A phenylalanine on a helix near the end of the chain marked the hydrophobic face of the site, with a short strand beside it and a glutamate at its edge. The site lay on the FCP1 homology domain of the mitochondrial import inner membrane translocase subunit TIM50, from Cryptococcus neoformans var. neoformans serotype D.

The target sequence was: PHQRPYTLCIDLEGLLVHSSWDRTHGWRTAKRPGVDYFLGYLSQFYEIVLFSSQPLYTAAPIAEKIDPYQAFMPYRLFRESTRSVKGKVVKDISFLNRDPSKVIVLDVNPEHVALQPENGIVLQPWNGSPGDKGLVDMIPFLESI

The starting binder, a 125-residue nanobody, was: QVQLVESGGGLVQPGGSLRLSCAASGFVFKINTMNWVRQPPGKGLEWVSDINPLNGKKTYADSVEGRFTIIRDNDKKMVYLQMTSLKTEDTAVYYCARGILTLYGSPSIRDLDYEGQGTQVTVSS

Modelled complex:
């Protein structure tokens, strides 16, 4: 069958969205510029796995809004799938049952990738700026892999 | 299984040249920073050079800038260190090392992983 050779694990908060508290409106979540194109385009090259350190009940509604038909991110992992190592939350990719030489973890917290730093790319968390190009600028690099 | 295998060291006179090689396997080479680090006799590890996979930017320790060049070949999964104008102070075991790619501007992100046995460079008249 047709399979993508690489798995791309992606973070949620700080990478794809920015959540903030506003006195008037409460919690608000904004999509990072280019996220729809990022997911749609890269899903042609990667098996995309959402891997968030947030609990399922917090992150799943946000993921559903971003990818409502699970077309681009069919696999979704949350805090419940993370591991505690030395008191820190870690995304252990050995549980994915994938060739570790073909897994990339795109995250905003280097502690999350501490067990397999060779699989990690750590970006600066998005702060909600509407002019941000951090996600879009990664597309050519990820496509070339 | 992650492997880094260094080679190309040897005995050379001051002013001479050597090219070190590092063969990498077992990881996604293209997304990792690659580094050269050296251990002079009786001393601790000293960072020499790195190359960023995202933009190709090369950086060097002050002591080697202008004399050493780091080169990465993603297709062959190789890293090289071209050394020229060698000095006795360059005598050391040289290791290639892998580092996480981060876009933070923090020195603490340079925690490096060493996997190989290194290659000896001796600069002696």
């Amino acid at each position: 069958p047709h399979q993508r050779p690489y798995t791309l694990c992606i973070d949620l908060e700080g990478l794809l969205v920015h959540s903030s508290w506003d006195r008037t409106h409460g919690w608000r979540t904004a999509k990072r510029p280019g996220v729809d194109y990022f997911l749609g385009y890269l899903s042609q090259f990667y098996e995309i796995v959402l891997f968030s350190s947030q609990p399922l009940y917090t992150a799943a509604p946000i993921a559903e809004k971003i990818d409502p038909y699970q077309a681009f991110m069919p696999y979704r992992l949350f805090r419940e799938s993370t591991r505690s190592v030395k008191g820190k939350v870690v995304k252990d990719i050995s549980f994915l049952n994938r060739d570790p030489s073909k897994v990339i973890v795109l995250d905003v917290n280097p502690e999350h990738v501490a067990l397999q730093p060779e699989n990690g790319i750590v970006l600066q968390p998005w702060n909600g700026s509407p002019g941000d190009k951090g996600l879009v600028d990664m597309i050519p690099f990820l496509e070339s892999i | 299984q992650v492997q880094l295998v260094e080679s190309g060291g040897g005995l050379v006179q001051p002013g001479g040249s050597l090219r070190l090689s590092c063969a990498a396997s077992g990881f996604v080479f293209k997304i990792n920073t690659m580094n050269w680090v050296r251990q002079p006799p009786g001393k601790g590890l000293e960072w020499v050079s790195d190359i960023n996979p995202l933009n190709g930017k090369k950086t060097y320790a002050d002591s080697v800038e202008g004399r050493f060049t780091i080169i990465r070949d993603n297709d062959k999964k190789m890293v090289y260190l071209q050394m020229t104008s060698l000095k006795t102070e360059d005598t050391a075991v040289y290791y290639c090392a892998r580092g996480i790619l981060t876009l933070y501007g923090s020195p603490s992100i340079r925690d490096l992983d060493y996997e190989g046995q290194g290659t000896q460079v001796t600069v002696s008249s």

Residues were numbered sequentially along each chain, without an antibody scheme. All structures and binding outcomes were computational estimates, and none was measured. Each mutant was compared with the baseline, the best design up to that point.

The first mutant combined Phe27Arg, Val28Trp and Asn32Glu. The binder's Phe27 and Asn32 had rested against target Glu118, with Asn32 hydrogen-bonded to its backbone, while Val28 had touched target Tyr6, Ser101 and Ile104. Computed binding went down, and the nanobody could no longer be placed reliably. Repulsion between the two glutamates or crowding by tryptophan was plausible, but no single swap could be blamed.

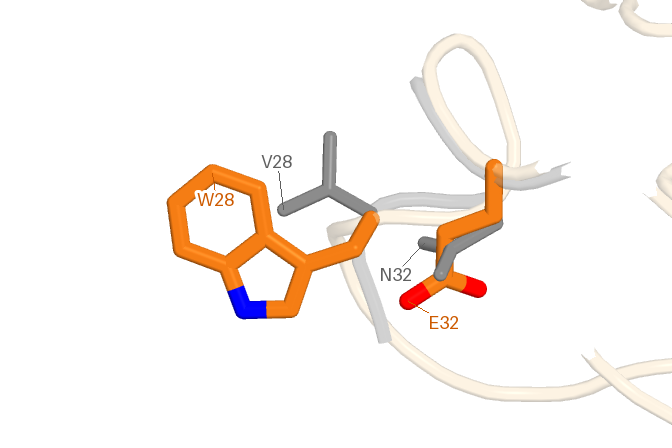
Val28Trp and Asn32Glu, with the old binder overlaid on the new pose, old side chains gray, new ones orange and no target residue (otherwise blue) near enough to draw. Here and below, any dashes link polar atoms that lie close in one sampled model; the text goes by what most predictions agree on, which may be fewer bonds.

Ile100Tyr replaced a side chain that had packed against target Pro117, Gly120 and Val122. The swap was predicted to be neutral and was not kept. Tyrosine retained Pro117 and reached Glu118 but left the other two, suggesting a roughly even trade.

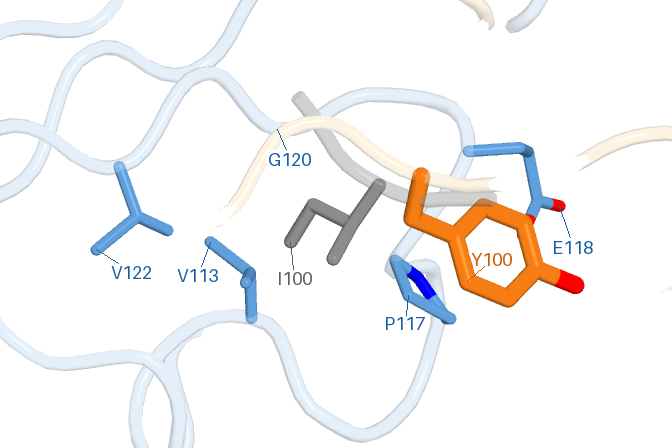
Ile100Tyr beside target Val113, Pro117, Glu118, Gly120 and Val122.

Ile100Phe offered the same three target residues a ring without the hydroxyl. The modelled interaction got weaker, and no dependable binding geometry emerged. Because tyrosine had been tolerated, bulk alone seemed an insufficient explanation; its hydroxyl may have suited the polar edge near Glu118.

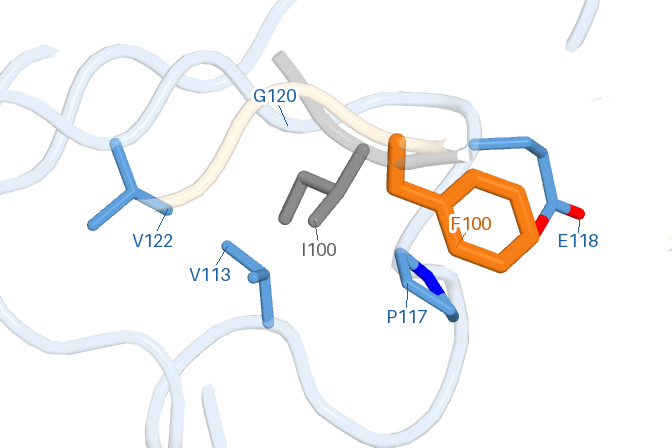
Ile100Phe with target Val113, Pro117, Glu118, Gly120 and Val122.

Ile100Lys brought a positive charge to the isoleucine's place against Pro117, Gly120 and Val122. The result was a predicted loss, with the arrangement of the complex left uncertain. This largely nonpolar patch probably could not repay the cost of stripping water from lysine.

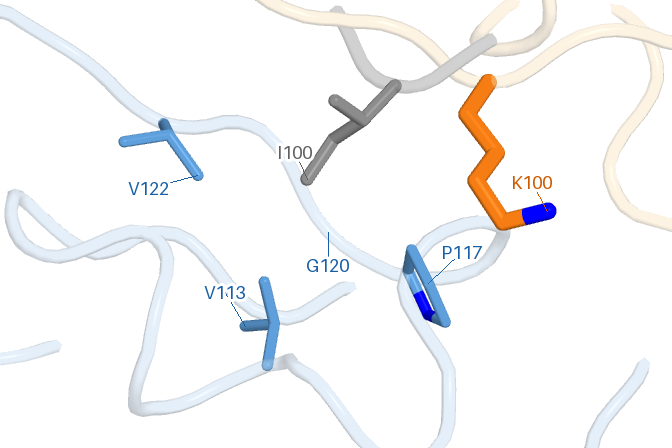
Ile100Lys near target Val113, Pro117, Gly120 and Val122.

Asn32Tyr exchanged the small amide that had touched target Glu118 and hydrogen-bonded to its backbone. It was predicted to be deleterious. No trustworthy pose was obtained, although a long, rigid tyrosine seemed unlikely to reproduce that close backbone bond.

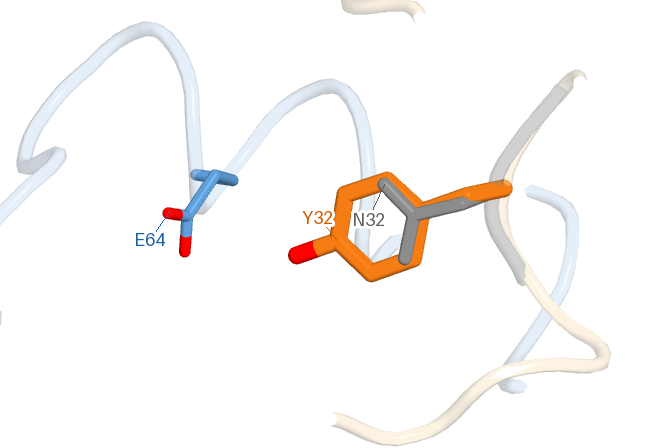
Asn32Tyr and target Glu64, with the old binder superimposed on the new pose.

Val28Ile added one carbon to the residue lying against target Tyr6, Ser101 and Ile104. Computed binding went up, and this mutant became the baseline. Isoleucine still met Tyr6 and Ser101 but no longer Ile104. It may have fitted the surface more closely, though the contacts themselves did not explain the gain.

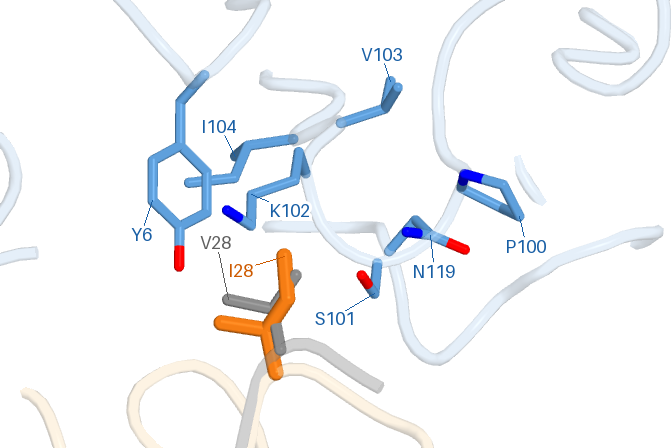
Val28Ile among target residues including Tyr6, Ser101, Ile104 and Asn119.

Pro107Leu altered a binder loop residue that had made no consistent contact with the target. The modelled interaction was essentially unchanged, so proline stayed. Leucine found no steady partner either, and small shifts elsewhere apparently cancelled out.

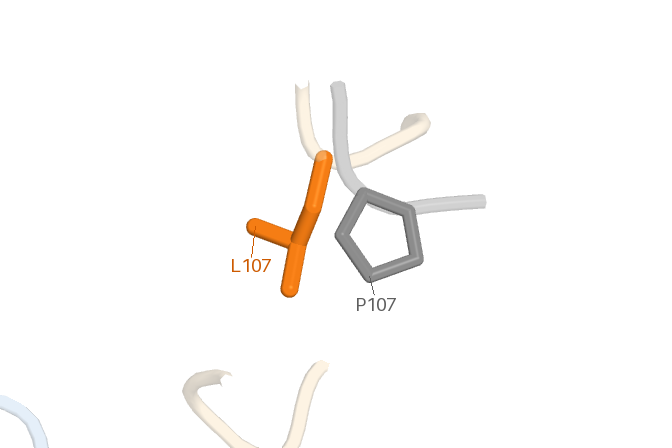
Pro107Leu, with no target residue close enough to draw.

Leu101Met changed a residue that had packed against target Ile121 and Phe141 while pairing its backbone with Val122. The swap brought a predicted loss. Methionine preserved those contacts, but elsewhere binder Arg98 lost its salt bridge to target Glu118, and binder Asp113 approached that like charge. Branched leucine may have held the loop in position better than flexible methionine did.

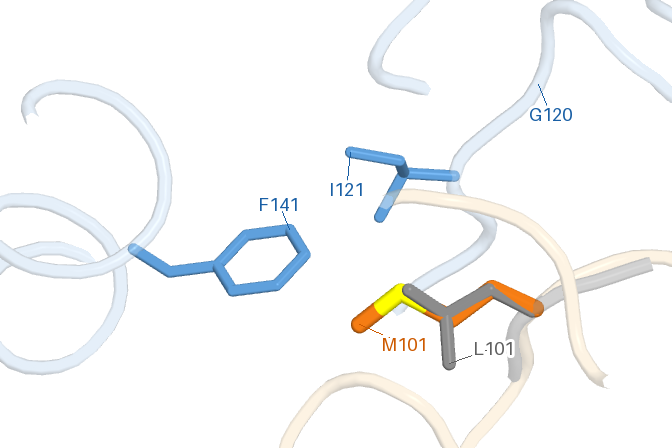
Leu101Met against target Gly120, Ile121 and Phe141.

Leu54Trp enlarged the side chain resting on the target helix at Met138 and Phe141. Computed binding held level, and the baseline stood. Tryptophan kept both partners and extended to target Asp137, which implied room for a large ring but little reward for one.

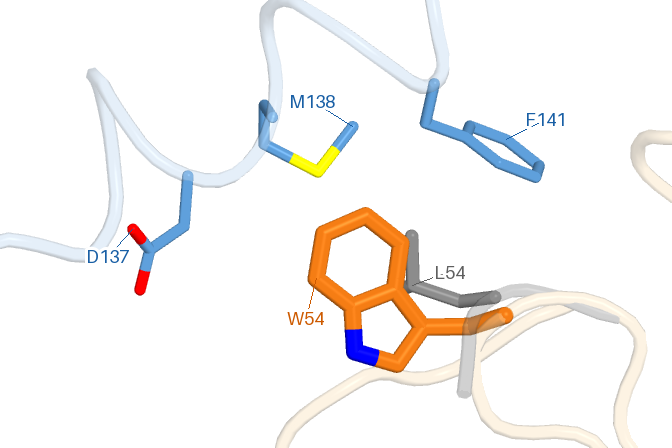
Leu54Trp alongside target Asp137, Met138 and Phe141.

Leu103Phe placed a ring where leucine had touched target Leu123. It was predicted to be neutral and was set aside. Phenylalanine maintained that packing and made a backbone hydrogen bond with target Val122, so either hydrophobic side chain appeared adequate.

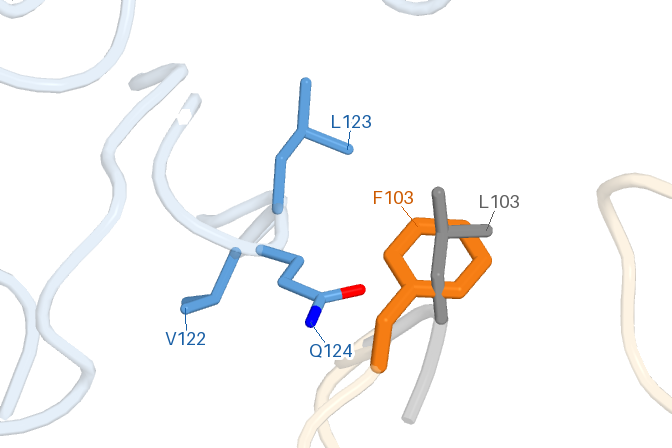
Leu103Phe next to target Val122, Leu123 and Gln124.

Leu54Tyr, Thr102Arg and Pro107Leu were then made together. Leu54 had contacted target Met138 and Phe141, Thr102 had hydrogen-bonded to the backbone of target Val122, and Pro107 had lacked a steady partner. The modelled interaction got much stronger, and all three swaps entered the baseline. Tyr54 kept the helix packing and added a hydrogen bond to the backbone of target Asp137, Arg102 lay against target Pro110, and Leu107 remained unengaged. Arginine's long side chain could have supplied packing beyond threonine's reach, but this mutant alone did not separate the contributions.

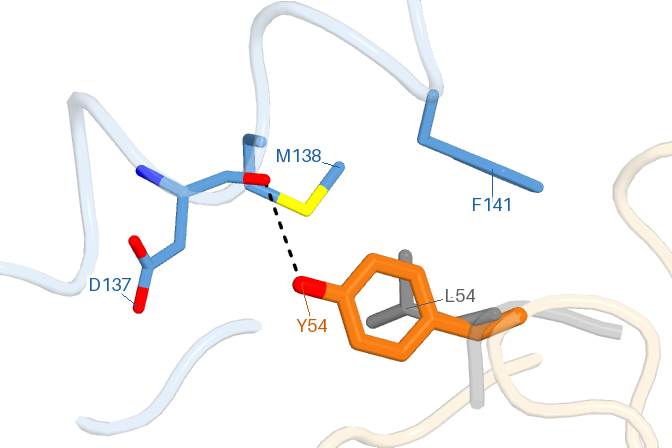
Leu54Tyr with target Asp137, Met138 and Phe141.

Tyr54Leu reversed one of those swaps, removing the ring that had touched Met138 and Phe141 and bonded to Asp137. A slight predicted gain made this the new baseline. Leucine held both hydrophobic contacts without the hydrogen bond, and the salt bridge from binder Arg98 to target Glu118 also lapsed. The earlier advance therefore traced to the other two swaps. Since Pro107Leu alone had been neutral, Thr102Arg was the likelier source, although the two might have cooperated.

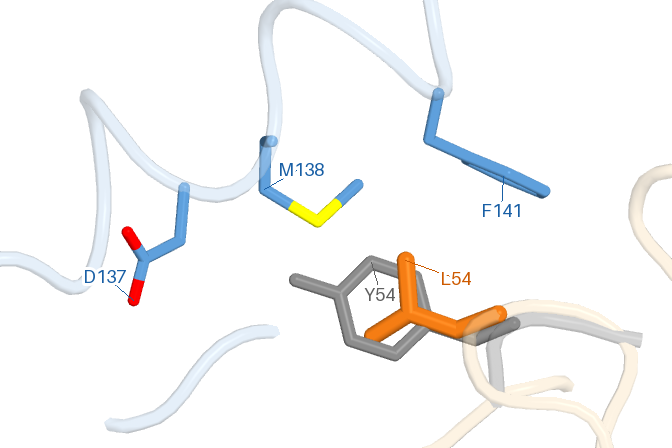
Tyr54Leu beside target Asp137, Met138 and Phe141.

Another mutant carried Pro53Ala, Leu54Ile and Arg98Phe. Pro53 had only grazed target Phe141, Leu54 had covered Met138 and Phe141, and Arg98 had leaned on Glu118. Computed binding went down sharply. The new residues kept the same partners, but binder Asp113 drew near target Glu118, and binder Tyr104 lost its hydrogen bond to the backbone of target Val108. Removing a positive charge near two acids may have been costly, as may loosening a loop by removing proline; the effects were not separable.

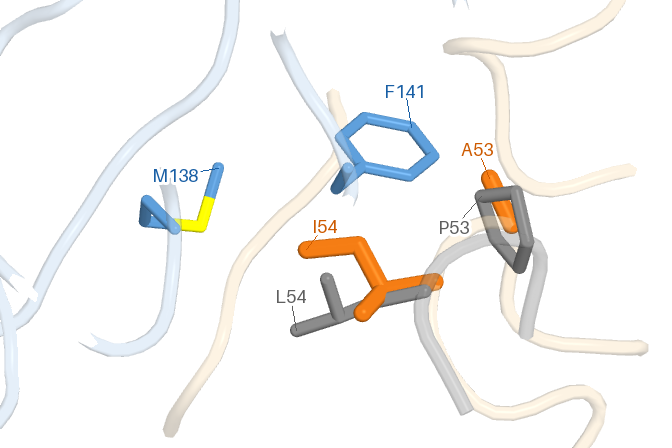
Leu54Ile and Pro53Ala near target Met138 and Phe141.

Leu54Val shortened the side chain spanning target Met138 and Phe141. It was predicted to be deleterious. Valine reached only Phe141, although binder Leu103 picked up a contact with Met138. Leucine, tyrosine and tryptophan had each touched both helix residues, so valine was probably too short.

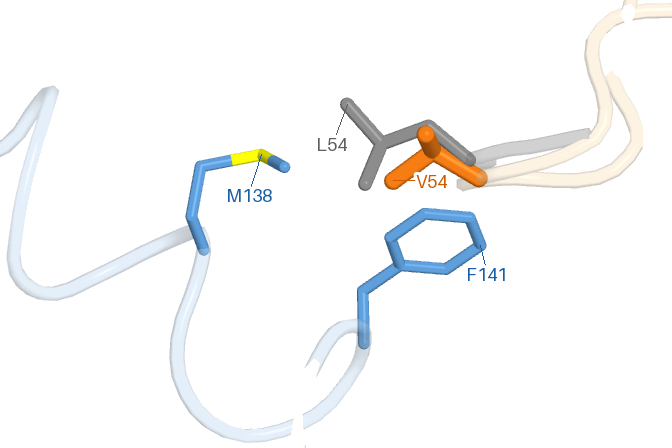
Leu54Val facing target Met138 and Phe141.

Lys30Leu, Leu54Tyr and Arg98Lys were also combined. Lys30 had hydrogen-bonded to the backbone of target Ser144, Leu54 had met Met138 and Phe141, and Arg98 had touched Glu118. The modelled interaction got weaker. Leu30 merely brushed target Phe141 and Ile145, Tyr54 regained its bond to Asp137, and Lys98 formed a salt bridge with Glu118, although binder Asp113 again came close to that glutamate. Loss of the Ser144 bond was a plausible contributor, as was the tyrosine, already slightly disfavored on its own.

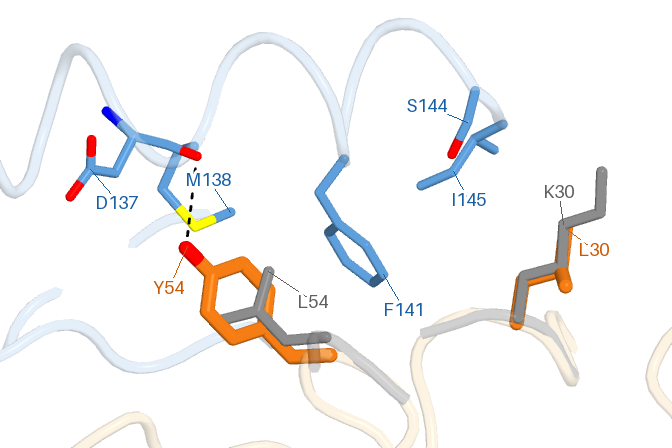
Leu54Tyr and Lys30Leu with target Asp137, Met138, Phe141, Ser144 and Ile145.

The best design overall carried Val28Ile, Thr102Arg and Pro107Leu. Its interface was modelled with confidence, and its predicted binding was far stronger than that of the starting nanobody.

Its sequence was: QVQLVESGGGLVQPGGSLRLSCAASGFIFKINTMNWVRQPPGKGLEWVSDINPLNGKKTYADSVEGRFTIIRDNDKKMVYLQMTSLKTEDTAVYYCARGILRLYGSLSIRDLDYEGQGTQVTVSS

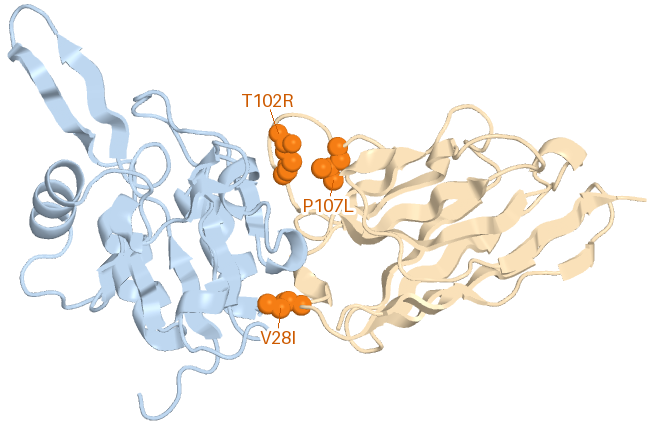
The whole final complex, with the target pale blue, the binder pale orange and side chains differing from the start as orange spheres.

Taken together, the predictions favored a binder whose residues 100 to 104 ran along the target strand, with Leu101 and Leu103 pairing their backbones with Val122. Isoleucine suited position 100, leucine was preferred to methionine at 101, and either leucine or phenylalanine served at 103. Arginine at 102, accompanied by Leu107, was favored and lay across target Pro110 and Val122. Binder Tyr104 and Ile31 also packed extensively, the former around target Leu123 and Pro125 and the latter around Ile121 and Phe141, though neither was varied.

Around this core, the predictions favored isoleucine at binder position 28 against target Tyr6, and leucine at 54, long enough to span Met138 and Phe141. They also supported keeping the hydrogen-bonding Asn32 beside target Glu118 and, less certainly because they were changed only in combination, binder Lys30 and Arg98. The swaps to avoid were phenylalanine or lysine at 100, methionine at 101, tyrosine at 32 and valine at 54, while aromatic rings at 54 added contacts without any predicted gain.